The target was the DUF3828 domain-containing protein from Siccibacter.

Target sequence: MIRISYLLLLLPTSVMATSGNKEPQQTAVEFNHWYLSQVELNIEPNYTSREMKKYVTTATREKLQRITDQEQQSGDALYDADYFIKSQYVDDDWSEKVTVLSADRDPVCLTVKIAFGAKQAHVVADCMVFENGLWKIESVTNIK

Starting antibody Fv, with each chain numbered sequentially from its own first residue: VH: EVQLQESGAELMKPGASVKISCKATGYDDYPLDIEWIKQRPGHSLEWIGEIHVFTGITYYNEKVKGKVTFTADASSNTAYMQLSSLTSEDSAVYYCARKHDGFDYWGQGTTLTVSS VL: DIELTQSPATLSVTPGDSVSLSCRASQSVSRYIHWYQQKSHESPRLLIKYASFLQSGIPSRFSGSGSGTDFTLSINSVETEDFGVYFCQQSKGDITTFGGGTKLDIK

Modelled complex:
Amino acid sequence: MIRISYLLLLLPTSVMATSGNKEPQQTAVEFNHWYLSQVELNIEPNYTSREMKKYVTTATREKLQRITDQEQQSGDALYDADYFIKSQYVDDDWSEKVTVLSADRDPVCLTVKIAFGAKQAHVVADCMVFENGLWKIESVTNIK
Amino acid sequence: EVQLQESGAELMKPGASVKISCKATGYDDYPLDIEWIKQRPGHSLEWIGEIHVFTGITYYNEKVKGKVTFTADASSNTAYMQLSSLTSEDSAVYYCARKHDGFDYWGQGTTLTVSS
Amino acid sequence: DIELTQSPATLSVTPGDSVSLSCRASQSVSRYIHWYQQKSHESPRLLIKYASFLQSGIPSRFSGSGSGTDFTLSINSVETEDFGVYFCQQSKGDITTFGGGTKLDIK
């Protein structure tokens, strides 16, 4: 694991001061590396797992569990693409190449933009909030 | 390529404490979840527990309750395992490993010998 | 704890033989089984992850199969470098566990 020291160079100092010993950008990078590797292997998400609880808020995990149960019960997709990746597929280098493009405060959360792959052609925005002493993903939106 | 380097062999007396280190280098931005595994001579592998280096979050096998403490130094990518109140039952090789879809990288092992 | 039972305990073969090693779980672990090889005086090495996915750098003569409670590691045409002990590991439960191992010996 390359130390997130290059990610620290991308963060404003004030974010460091509010997050204890772990930055929200580091959470987002670690989650996406892990999550993309699971998707590559067709491992279905487990929203009660230790990993999901470490990275994703309770509200979002419960929402996604309800949606997954509805999709399995009906056989119909309620989302066009994977919630976290915002894509129907994963390219070969996405799980290994996860890059923070920016971190911006807004009234709701700290928004971290993350690119997948060396070409950085796919970008999501992770809305990061502080829950139970950790920065966690509350929501994800597609940027491009 | 990720490499895990453990501290050197230890010869200890019963009742003492020892701290074994596991330093990760060549690391690739994947979460640094360090697993600790015990192997006594001629025995299988026994999982001791896990520490997530950046957050310090720990999980212990219930069988090691009160025996083992994990700590970490995120700035140096180093995990530590402390064994307390050593007995001859603690004599073993102790491995650290990284979890990435199984345990994909292993340290070289630290031999602990506890003898009176 | 989820118990893993490996059989046989020892398997003696001639290089070139094809073999299958069994791992059985006391309850379903879905596909959360991983296989390791340990040679004398070495650390374990990951061979197969999630029952059937070959780890990068592992020769294609290794393969894994199974789901639920019964799992198999297969070696097609054993080579001299393959002798050692093989362990299965489950990662489904909160407490991860290993099997007792199968020793692959030269006949």

The structures and the effects on binding described here were all computed; none was measured at the bench.

## Step 1: light-chain K92Y and T96D

Two replacements in light-chain CDR-L3, K92Y and T96D, were made together, and the pair scored above the starting design. Both were carried forward.

Neither Lys92 nor Thr96 had held a lasting contact with the target. In the new model, Tyr92 packed against target Asn46 and hydrogen-bonded to it through its own backbone, while Asp96 formed a salt bridge with target Arg50. The pose shifted too, bringing heavy-chain Glu35 to Arg50, heavy-chain Glu50 to target Lys54 and light-chain Asp94 to target Lys53. Some heavy-chain packing on target Gln26, Trp34 and Lys54 was lost. The likeliest reason for the gain is acidic side chains meeting a basic patch, though the two replacements cannot be separated.

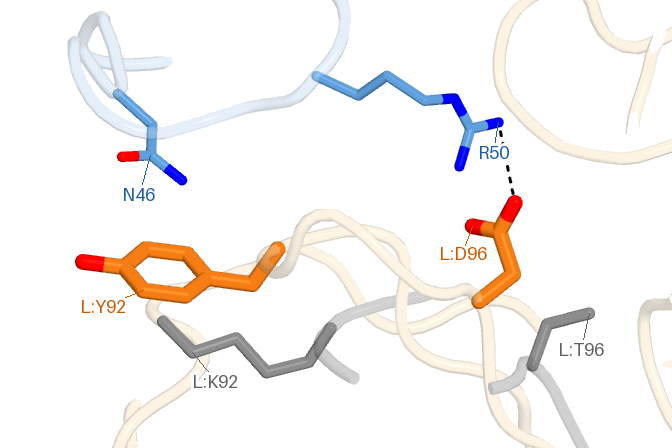
Light-chain K92Y and T96D near target Asn46 and Arg50, with the old side chains in gray, the new ones in orange and the target's residues in blue. Here and below, any dashes link polar atoms that lie close in one sampled model; some don't hold up in repeat predictions, and the text doesn't count them.

## Step 2: heavy-chain Y30A

Replacement Y30A, in CDR-H1, left computed binding about where it was, so the incumbent kept Tyr30.

In the incumbent's model, this tyrosine only grazed target Ile2, near the start of the target chain. Alanine removed the ring and the hydroxyl and made no steady contact of its own. The pose moved somewhat. A side chain that touches so little has little to lose, which probably accounts for the flat result; it says less about poses in which Tyr30 is better engaged.

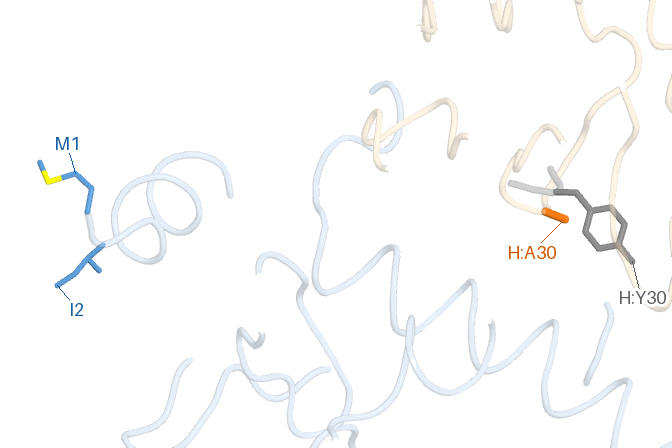
Heavy-chain Y30A near target Met1 and Ile2.

## Step 3: heavy-chain P31A and light-chain Y92F

P31A in CDR-H1 and Y92F in CDR-L3 were tried together. The pair scored above the incumbent, and both were carried forward.

The contacts at the two positions hardly changed. Ala31 still packed against target Glu30, as Pro31 had. Phe92 kept the packing on Asn46 and the hydrogen bond from its backbone, which does not depend on the tyrosine hydroxyl that was removed. What was new lay next door: the side chain of heavy-chain Tyr30 now hydrogen-bonded to the backbone of target Glu96 and Val98. Replacing the rigid proline may have let the neighboring tyrosine settle differently, but that is an inference, and the gain cannot be assigned to either replacement.

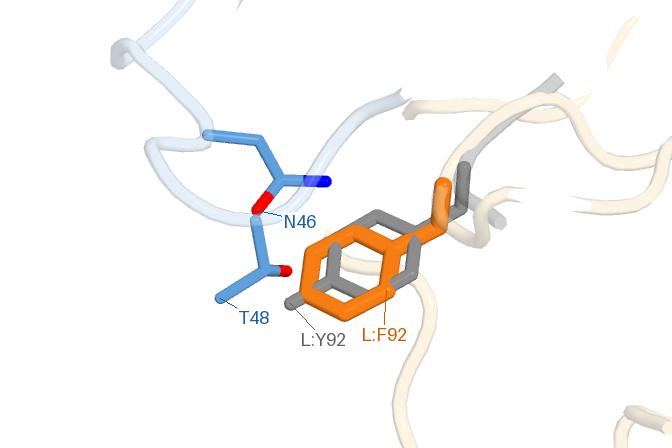
Light-chain Y92F near target Asn46 and Thr48.

## Step 4: heavy-chain D33Q and E35Y

D33Q and E35Y, both in CDR-H1, were expected to hurt binding, and the incumbent stayed as it was.

Before the change, Asp33 formed a salt bridge with target Lys54, and Glu35 formed one with target Arg50. Afterwards, Gln33 and Tyr35 each made a hydrogen bond to Lys54, and nothing at either position paired with Arg50. Tyr30 also lost its hydrogen bonds to the backbone of Glu96 and Val98. Light-chain Tyr32 gained one to target Gln38, evidently not enough to compensate. Two negative charges had been taken away from a positively charged surface, which plausibly explains the drop, although the pair does not show which loss mattered more.

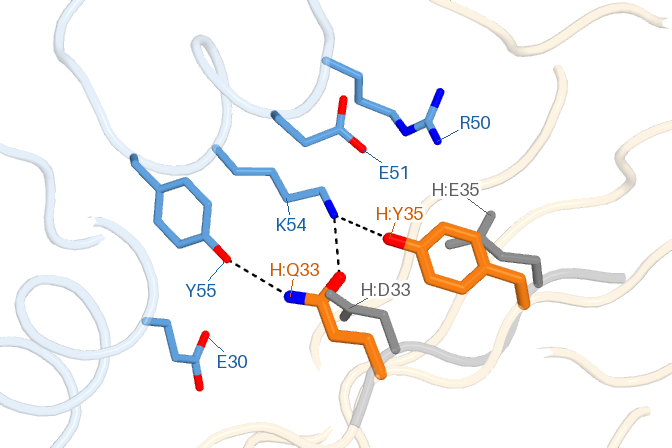
Heavy-chain D33Q and E35Y near target Glu30, Arg50, Glu51, Lys54 and Tyr55.

## Step 5: light-chain Y32N

With Y32N, in CDR-L1, computed binding went down, and Tyr32 was retained.

The tyrosine had packed on target Ile43 and Asn46, and its side chain had hydrogen-bonded to the backbone of Glu44 and Asn46. Asparagine, much smaller and without a ring, was left just within reach of Ile43. The pose shifted, heavy-chain Asp101 picked up a hydrogen bond to Gln38, and light-chain Asp94 no longer packed on Lys53. The simplest reading is that this loop of the target suits a side chain with both an aromatic face and a polar end, and asparagine is too short to supply the first.

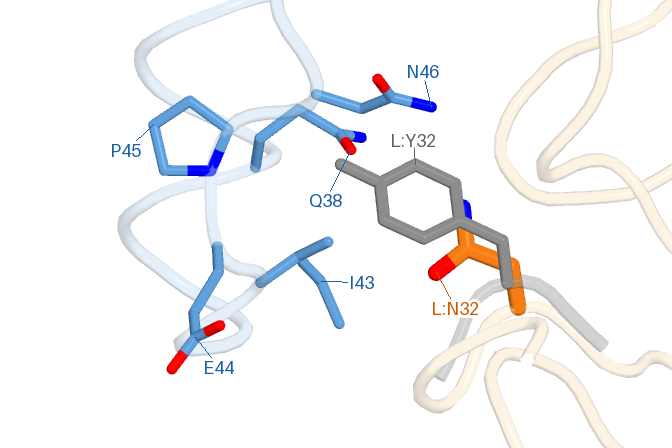
Light-chain Y32N near target Gln38, Ile43, Glu44, Pro45 and Asn46.

## Step 6: heavy-chain A31Y and F54W

A31Y in CDR-H1 and F54W in CDR-H2 went in together and scored below the incumbent, so neither was kept.

The direct contacts explain little. Tyr31 still packed on Glu30, just as Ala31 had, and Trp54 touched Gln26 as lightly as Phe54 did. The differences were at neighboring residues: Tyr30 lost its hydrogen bond to the backbone of Glu96, and heavy-chain Glu50 no longer packed on Arg50. Added bulk may have disturbed these neighbors, but which of the two larger rings was responsible remains open.

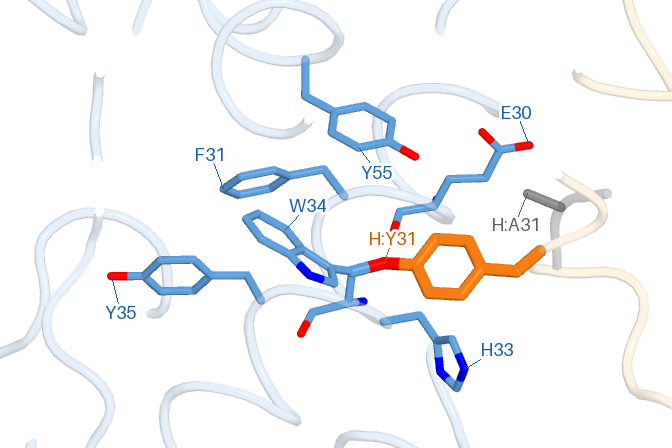
Heavy-chain A31Y near target Glu30, Phe31, His33, Trp34, Tyr35 and Tyr55.

## Step 7: heavy-chain D101H

Replacement D101H, in CDR-H3, scored above the incumbent and was carried forward.

Asp101 had sat at the margin of target Trp34, Ser37, Gln38 and Leu41 without engaging any of them firmly. His101 packed on Trp34 and Gln38, and its side chain hydrogen-bonded to the backbone of Trp34. Nearby, heavy-chain His100 came to pack on Trp34, light-chain Arg31 on Ile43, and light-chain Tyr32 gained a hydrogen bond to Gln38. Tyr30 gave up its hydrogen bond to the backbone of Val98. None of the four target residues around position 101 carries a charge, so an acid had no partner there, and removing it probably helped.

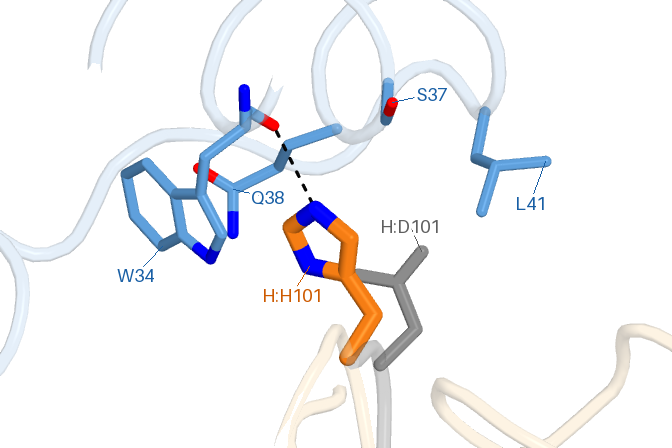
Heavy-chain D101H near target Trp34, Ser37, Gln38 and Leu41.

## Step 8: heavy-chain T55D

T55D, in CDR-H2, made no real difference to computed binding, and Thr55 stayed.

Thr55 had only brushed target Leu134. Asp55 packed on that leucine, formed a salt bridge with target Lys22 and shared a backbone-to-backbone hydrogen bond with target Gly20. Yet heavy-chain Glu50 lost its salt bridge with Lys54, while His52 began to pack on that lysine. One ionic contact was gained and another lost, which may be why so many new contacts brought no predicted benefit.

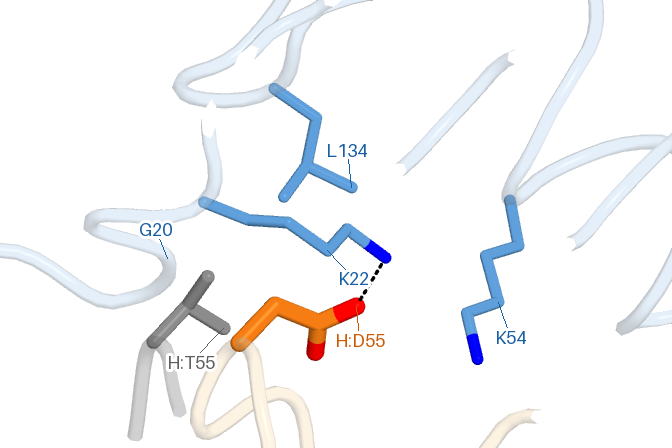
Heavy-chain T55D near target Gly20, Lys22, Lys54 and Leu134.

## Step 9: light-chain Y32H

Y32H, in CDR-L1, was expected to hurt binding badly, and the incumbent kept its tyrosine.

In the incumbent, Tyr32 packed on Ile43 and Asn46 and hydrogen-bonded to Gln38 and to the backbone of Glu44 and Asn46. Histidine is also a polar ring, but a smaller one, and it retained only the hydrogen bond to the backbone of Glu44. Heavy-chain His101 gained some packing on Ser37, a minor return. As with asparagine in step 5, the substitute was probably too small to cover everything the tyrosine reached.

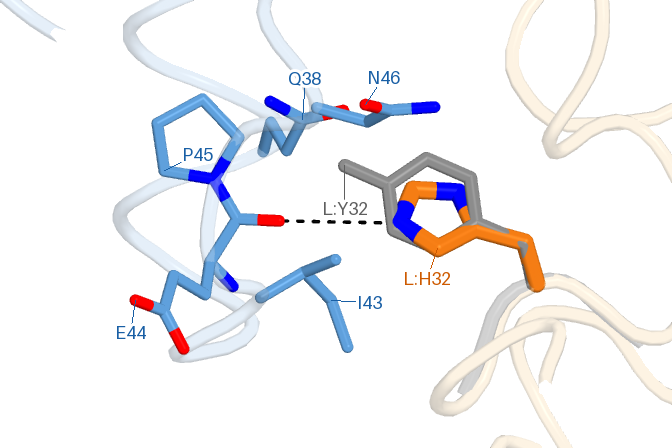
Light-chain Y32H near target Gln38, Ile43, Glu44, Pro45 and Asn46.

## Step 10: heavy-chain F54E

Replacement F54E, in CDR-H2, scored level with the incumbent, which was left unchanged.

Phe54 had no steady contact with the target. Glu54 formed a salt bridge with Lys22, packed on it and hydrogen-bonded to Gln26, but it also placed a negative charge close to target Glu30. Elsewhere, Glu50 lost its salt bridge with Lys54 and came near target Glu51, another acid, and Ala31 lost its packing on Glu30. The new attraction to Lys22 was probably offset by like charges and the lost pairing.

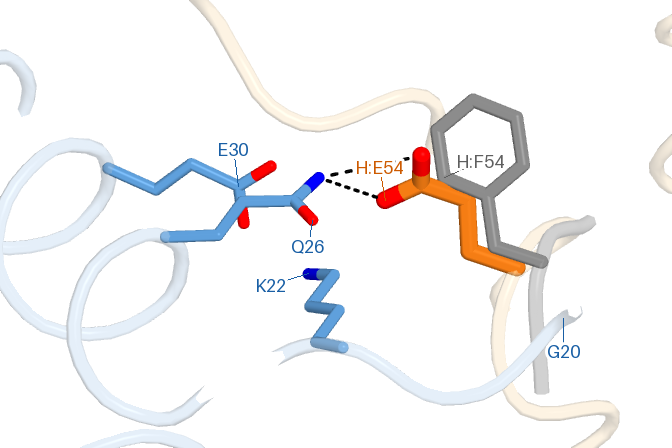
Heavy-chain F54E near target Gly20, Lys22, Gln26 and Glu30.

## Step 11: heavy-chain D33V and light-chain F53H

D33V in CDR-H1 and F53H in CDR-L2 were combined, and computed binding was essentially unchanged. Neither was adopted.

Val33 made no steady contact, so the salt bridge from Asp33 to Lys54 disappeared. His53 still packed on target Leu41, as Phe53 had, and added a hydrogen bond to that residue's backbone. Tyr30 also gained contacts with Gln26, Glu96 and Val98, while His100 lost its packing on Trp34. These gains may have covered the loss of the salt bridge. The result suggests that Asp33 is not indispensable, though a cost at one position could be hidden by a benefit at the other.

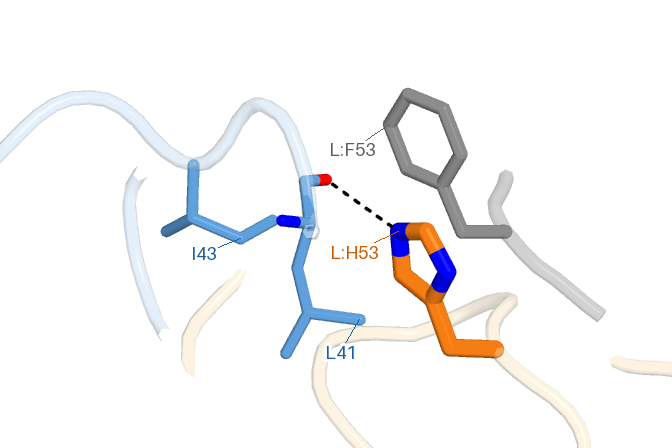
Light-chain F53H near target Leu41 and Ile43.

## Step 12: heavy-chain Y30H and light-chain D96I

Y30H in CDR-H1 and D96I in CDR-L3, made together, scored far below the incumbent, and both were dropped.

His30 kept the packing on target His33 but lost that on Val29. Ile96 could not replace the salt bridge from Asp96 to Arg50 and merely skimmed the arginine. Two further salt bridges vanished, Glu35 with Arg50 and Glu50 with Lys54, as did the hydrogen bond from light-chain Tyr50 to Gln38. Losing a negative charge beside Arg50 is a plausible cause, but the share due to His30 is unknown.

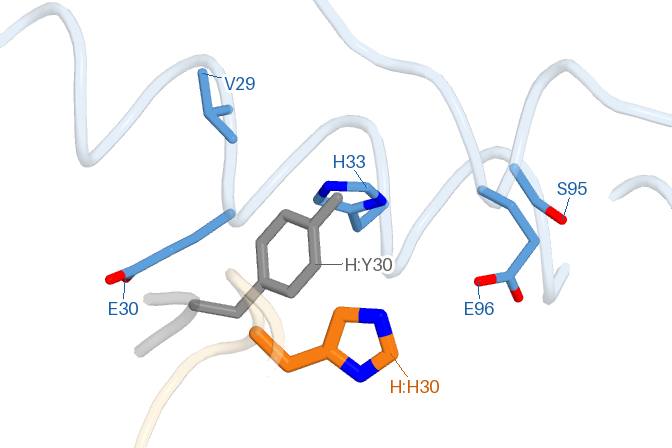
Heavy-chain Y30H near target Val29, Glu30, His33, Ser95 and Glu96.

## Step 13: heavy-chain A31H

A31H, in CDR-H1, left computed binding about the same, and Ala31 remained.

Alanine packed on Glu30 and hydrogen-bonded to it through its backbone. Histidine preserved both contacts and added a hydrogen bond from its side chain to the same glutamate; Thr55 also gained packing on Leu134. The contacts alone would have suggested a small improvement, and they do not show why none was predicted.

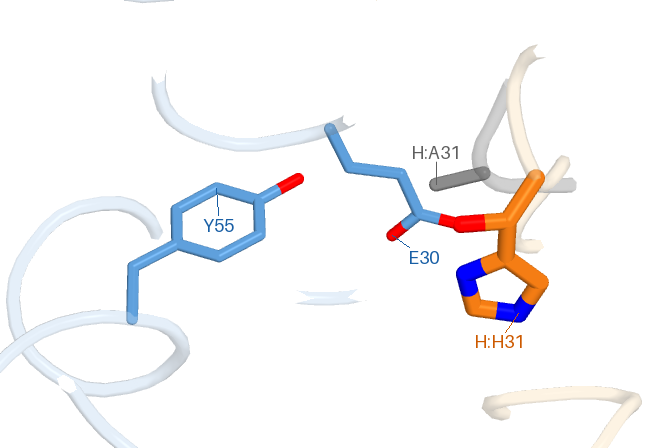
Heavy-chain A31H near target Glu30 and Tyr55.

## Step 14: heavy-chain H101Q

H101Q, in CDR-H3, was expected neither to help nor to hurt, so the incumbent held on to His101.

Gln101 gave up the packing on Trp34 and Gln38 and exchanged the hydrogen bond to the backbone of Trp34 for one to the backbone of Ser37. The pose shifted: heavy-chain His52 gained a hydrogen bond to Glu30, while His100 lost its packing on Trp34 and light-chain Tyr32 its hydrogen bond to Gln38. Glutamine, like histidine, is polar without being an acid, and that shared trait may be what this uncharged part of the target needs, more than a ring.

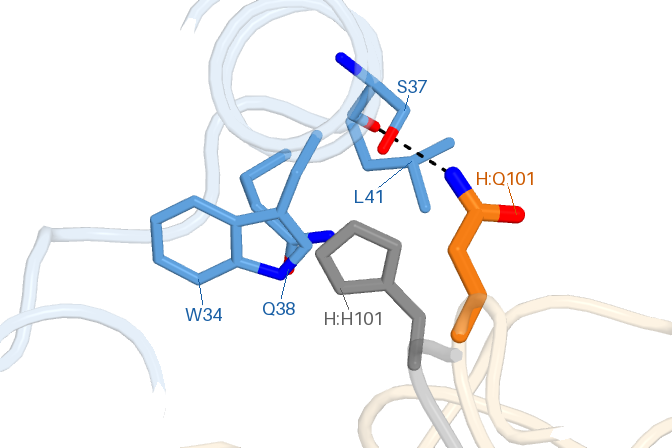
Heavy-chain H101Q near target Trp34, Ser37, Gln38 and Leu41.

## Step 15: light-chain Y50N and D96Y

With Y50N in CDR-L2 and D96Y in CDR-L3, computed binding went down sharply, and the incumbent was unchanged.

Tyr50 had hydrogen-bonded to Gln38 and packed on Leu41 and Ile43; Asn50 kept only the contact with Ile43. Tyr96 still packed on Arg50 and hydrogen-bonded to it, but the salt bridge was gone, as was the one from heavy-chain Glu35. The pair removed an aromatic contact and a charge at once, and either loss could lie behind the fall.

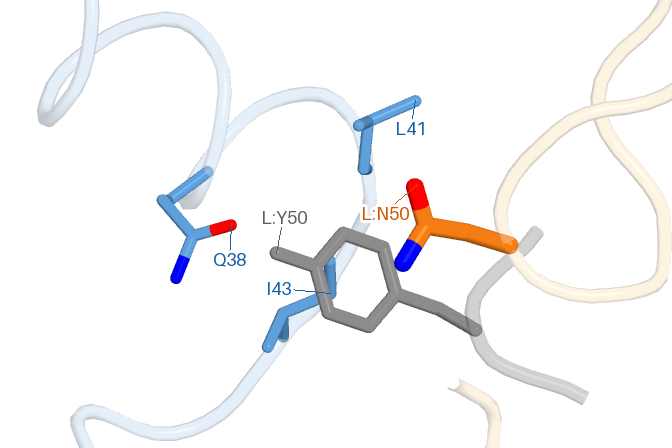
Light-chain Y50N near target Gln38, Leu41 and Ile43.

## Step 16: heavy-chain A31G and D33I

A31G and D33I, both in CDR-H1, scored far below the incumbent together, and neither was retained.

Gly31 lost the packing and the backbone hydrogen bond to Glu30. Ile33 lost the salt bridge with Lys54, and Glu50 lost its own to the same lysine, although His52 moved in to contact it. Valine at position 33 had given up the same salt bridge in step 11 without a net penalty, so that loss alone may not explain so large a drop. Glycine's flexibility may have added to it, but the pair leaves this unsettled.

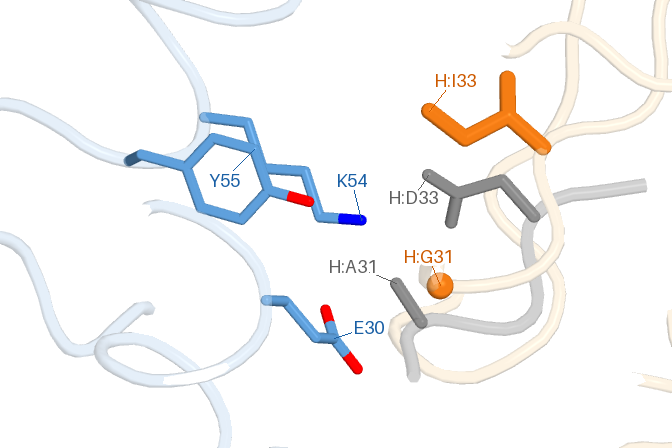
Heavy-chain A31G and D33I near target Glu30, Lys54 and Tyr55.

## Step 17: light-chain Y50M and F53Y

Y50M and F53Y, both in CDR-L2, were expected to hurt binding severely, and the incumbent stood.

Met50 still packed on Ile43 but lost the hydrogen bond to Gln38 and the packing on Leu41. Tyr53 kept its packing on Leu41 and gained a hydrogen bond to that residue's backbone. Heavy-chain His101 turned from Trp34 toward Ser37 and Gln38. Since position 53 lost no contact, the missing polar ring at position 50 is the likelier cause, though not an isolated one.

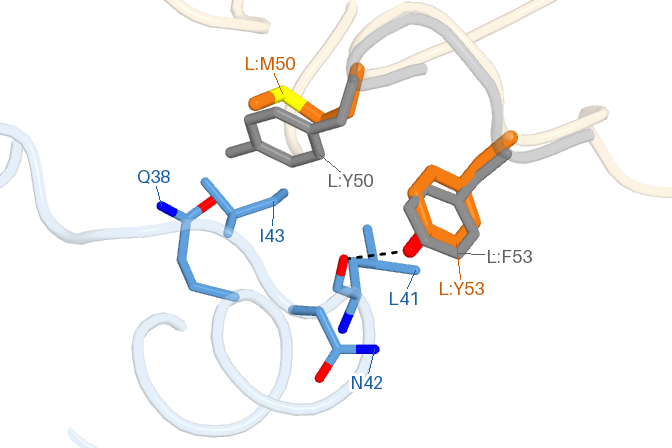
Light-chain Y50M and F53Y near target Gln38, Leu41, Asn42 and Ile43.

## The final design

The best design overall was the one reached at step 7. It carried heavy-chain P31A and D101H, and light-chain K92F (by way of tyrosine) and T96D. It was predicted to bind far better than the starting antibody.

Final sequence: VH: EVQLQESGAELMKPGASVKISCKATGYDDYALDIEWIKQRPGHSLEWIGEIHVFTGITYYNEKVKGKVTFTADASSNTAYMQLSSLTSEDSAVYYCARKHHGFDYWGQGTTLTVSS VL: DIELTQSPATLSVTPGDSVSLSCRASQSVSRYIHWYQQKSHESPRLLIKYASFLQSGIPSRFSGSGSGTDFTLSINSVETEDFGVYFCQQSFGDIDTFGGGTKLDIK

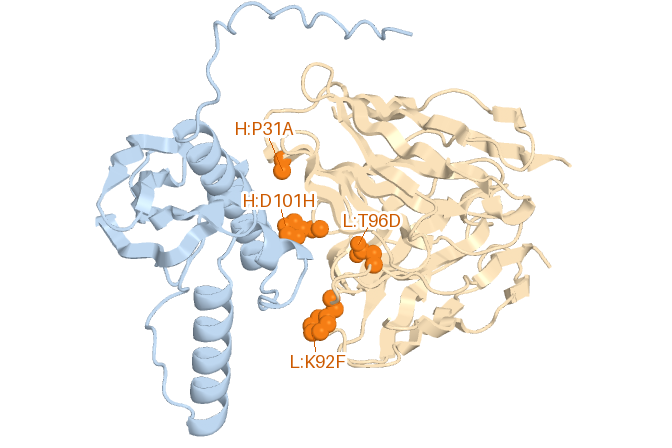
The whole final complex, with the target in pale blue, the binder in pale orange and the side chains that differ from the start shown as orange spheres.

## What this target wants from a binder

The predictions favored acids facing the basic patch of Arg50, Lys53 and Lys54. Light-chain Asp96 and heavy-chain Glu35 fit that pattern, though each was tested only alongside another replacement. Heavy-chain Asp33 was less clear-cut, since valine was tolerated there in one pair.

The firmest lesson concerned light-chain Tyr32, where two single replacements both lowered computed binding: the loop from Ile43 to Asn46 favored a full-sized tyrosine. Light-chain Tyr50 probably plays a similar role against Gln38, Leu41 and Ile43. At light-chain 92, Tyr and Phe both served beside Asn46.

At heavy-chain 101, a polar side chain other than an acid was favored, with His and Gln about equal. At heavy-chain 31, Ala and His were equivalent, while Tyr and Gly appeared only in pairs that scored lower.

The predictions advised against shrinking the light-chain tyrosines or stripping acids from the basic patch. They also gave no reward for new acids at heavy-chain 54 or 55, even when these reached Lys22.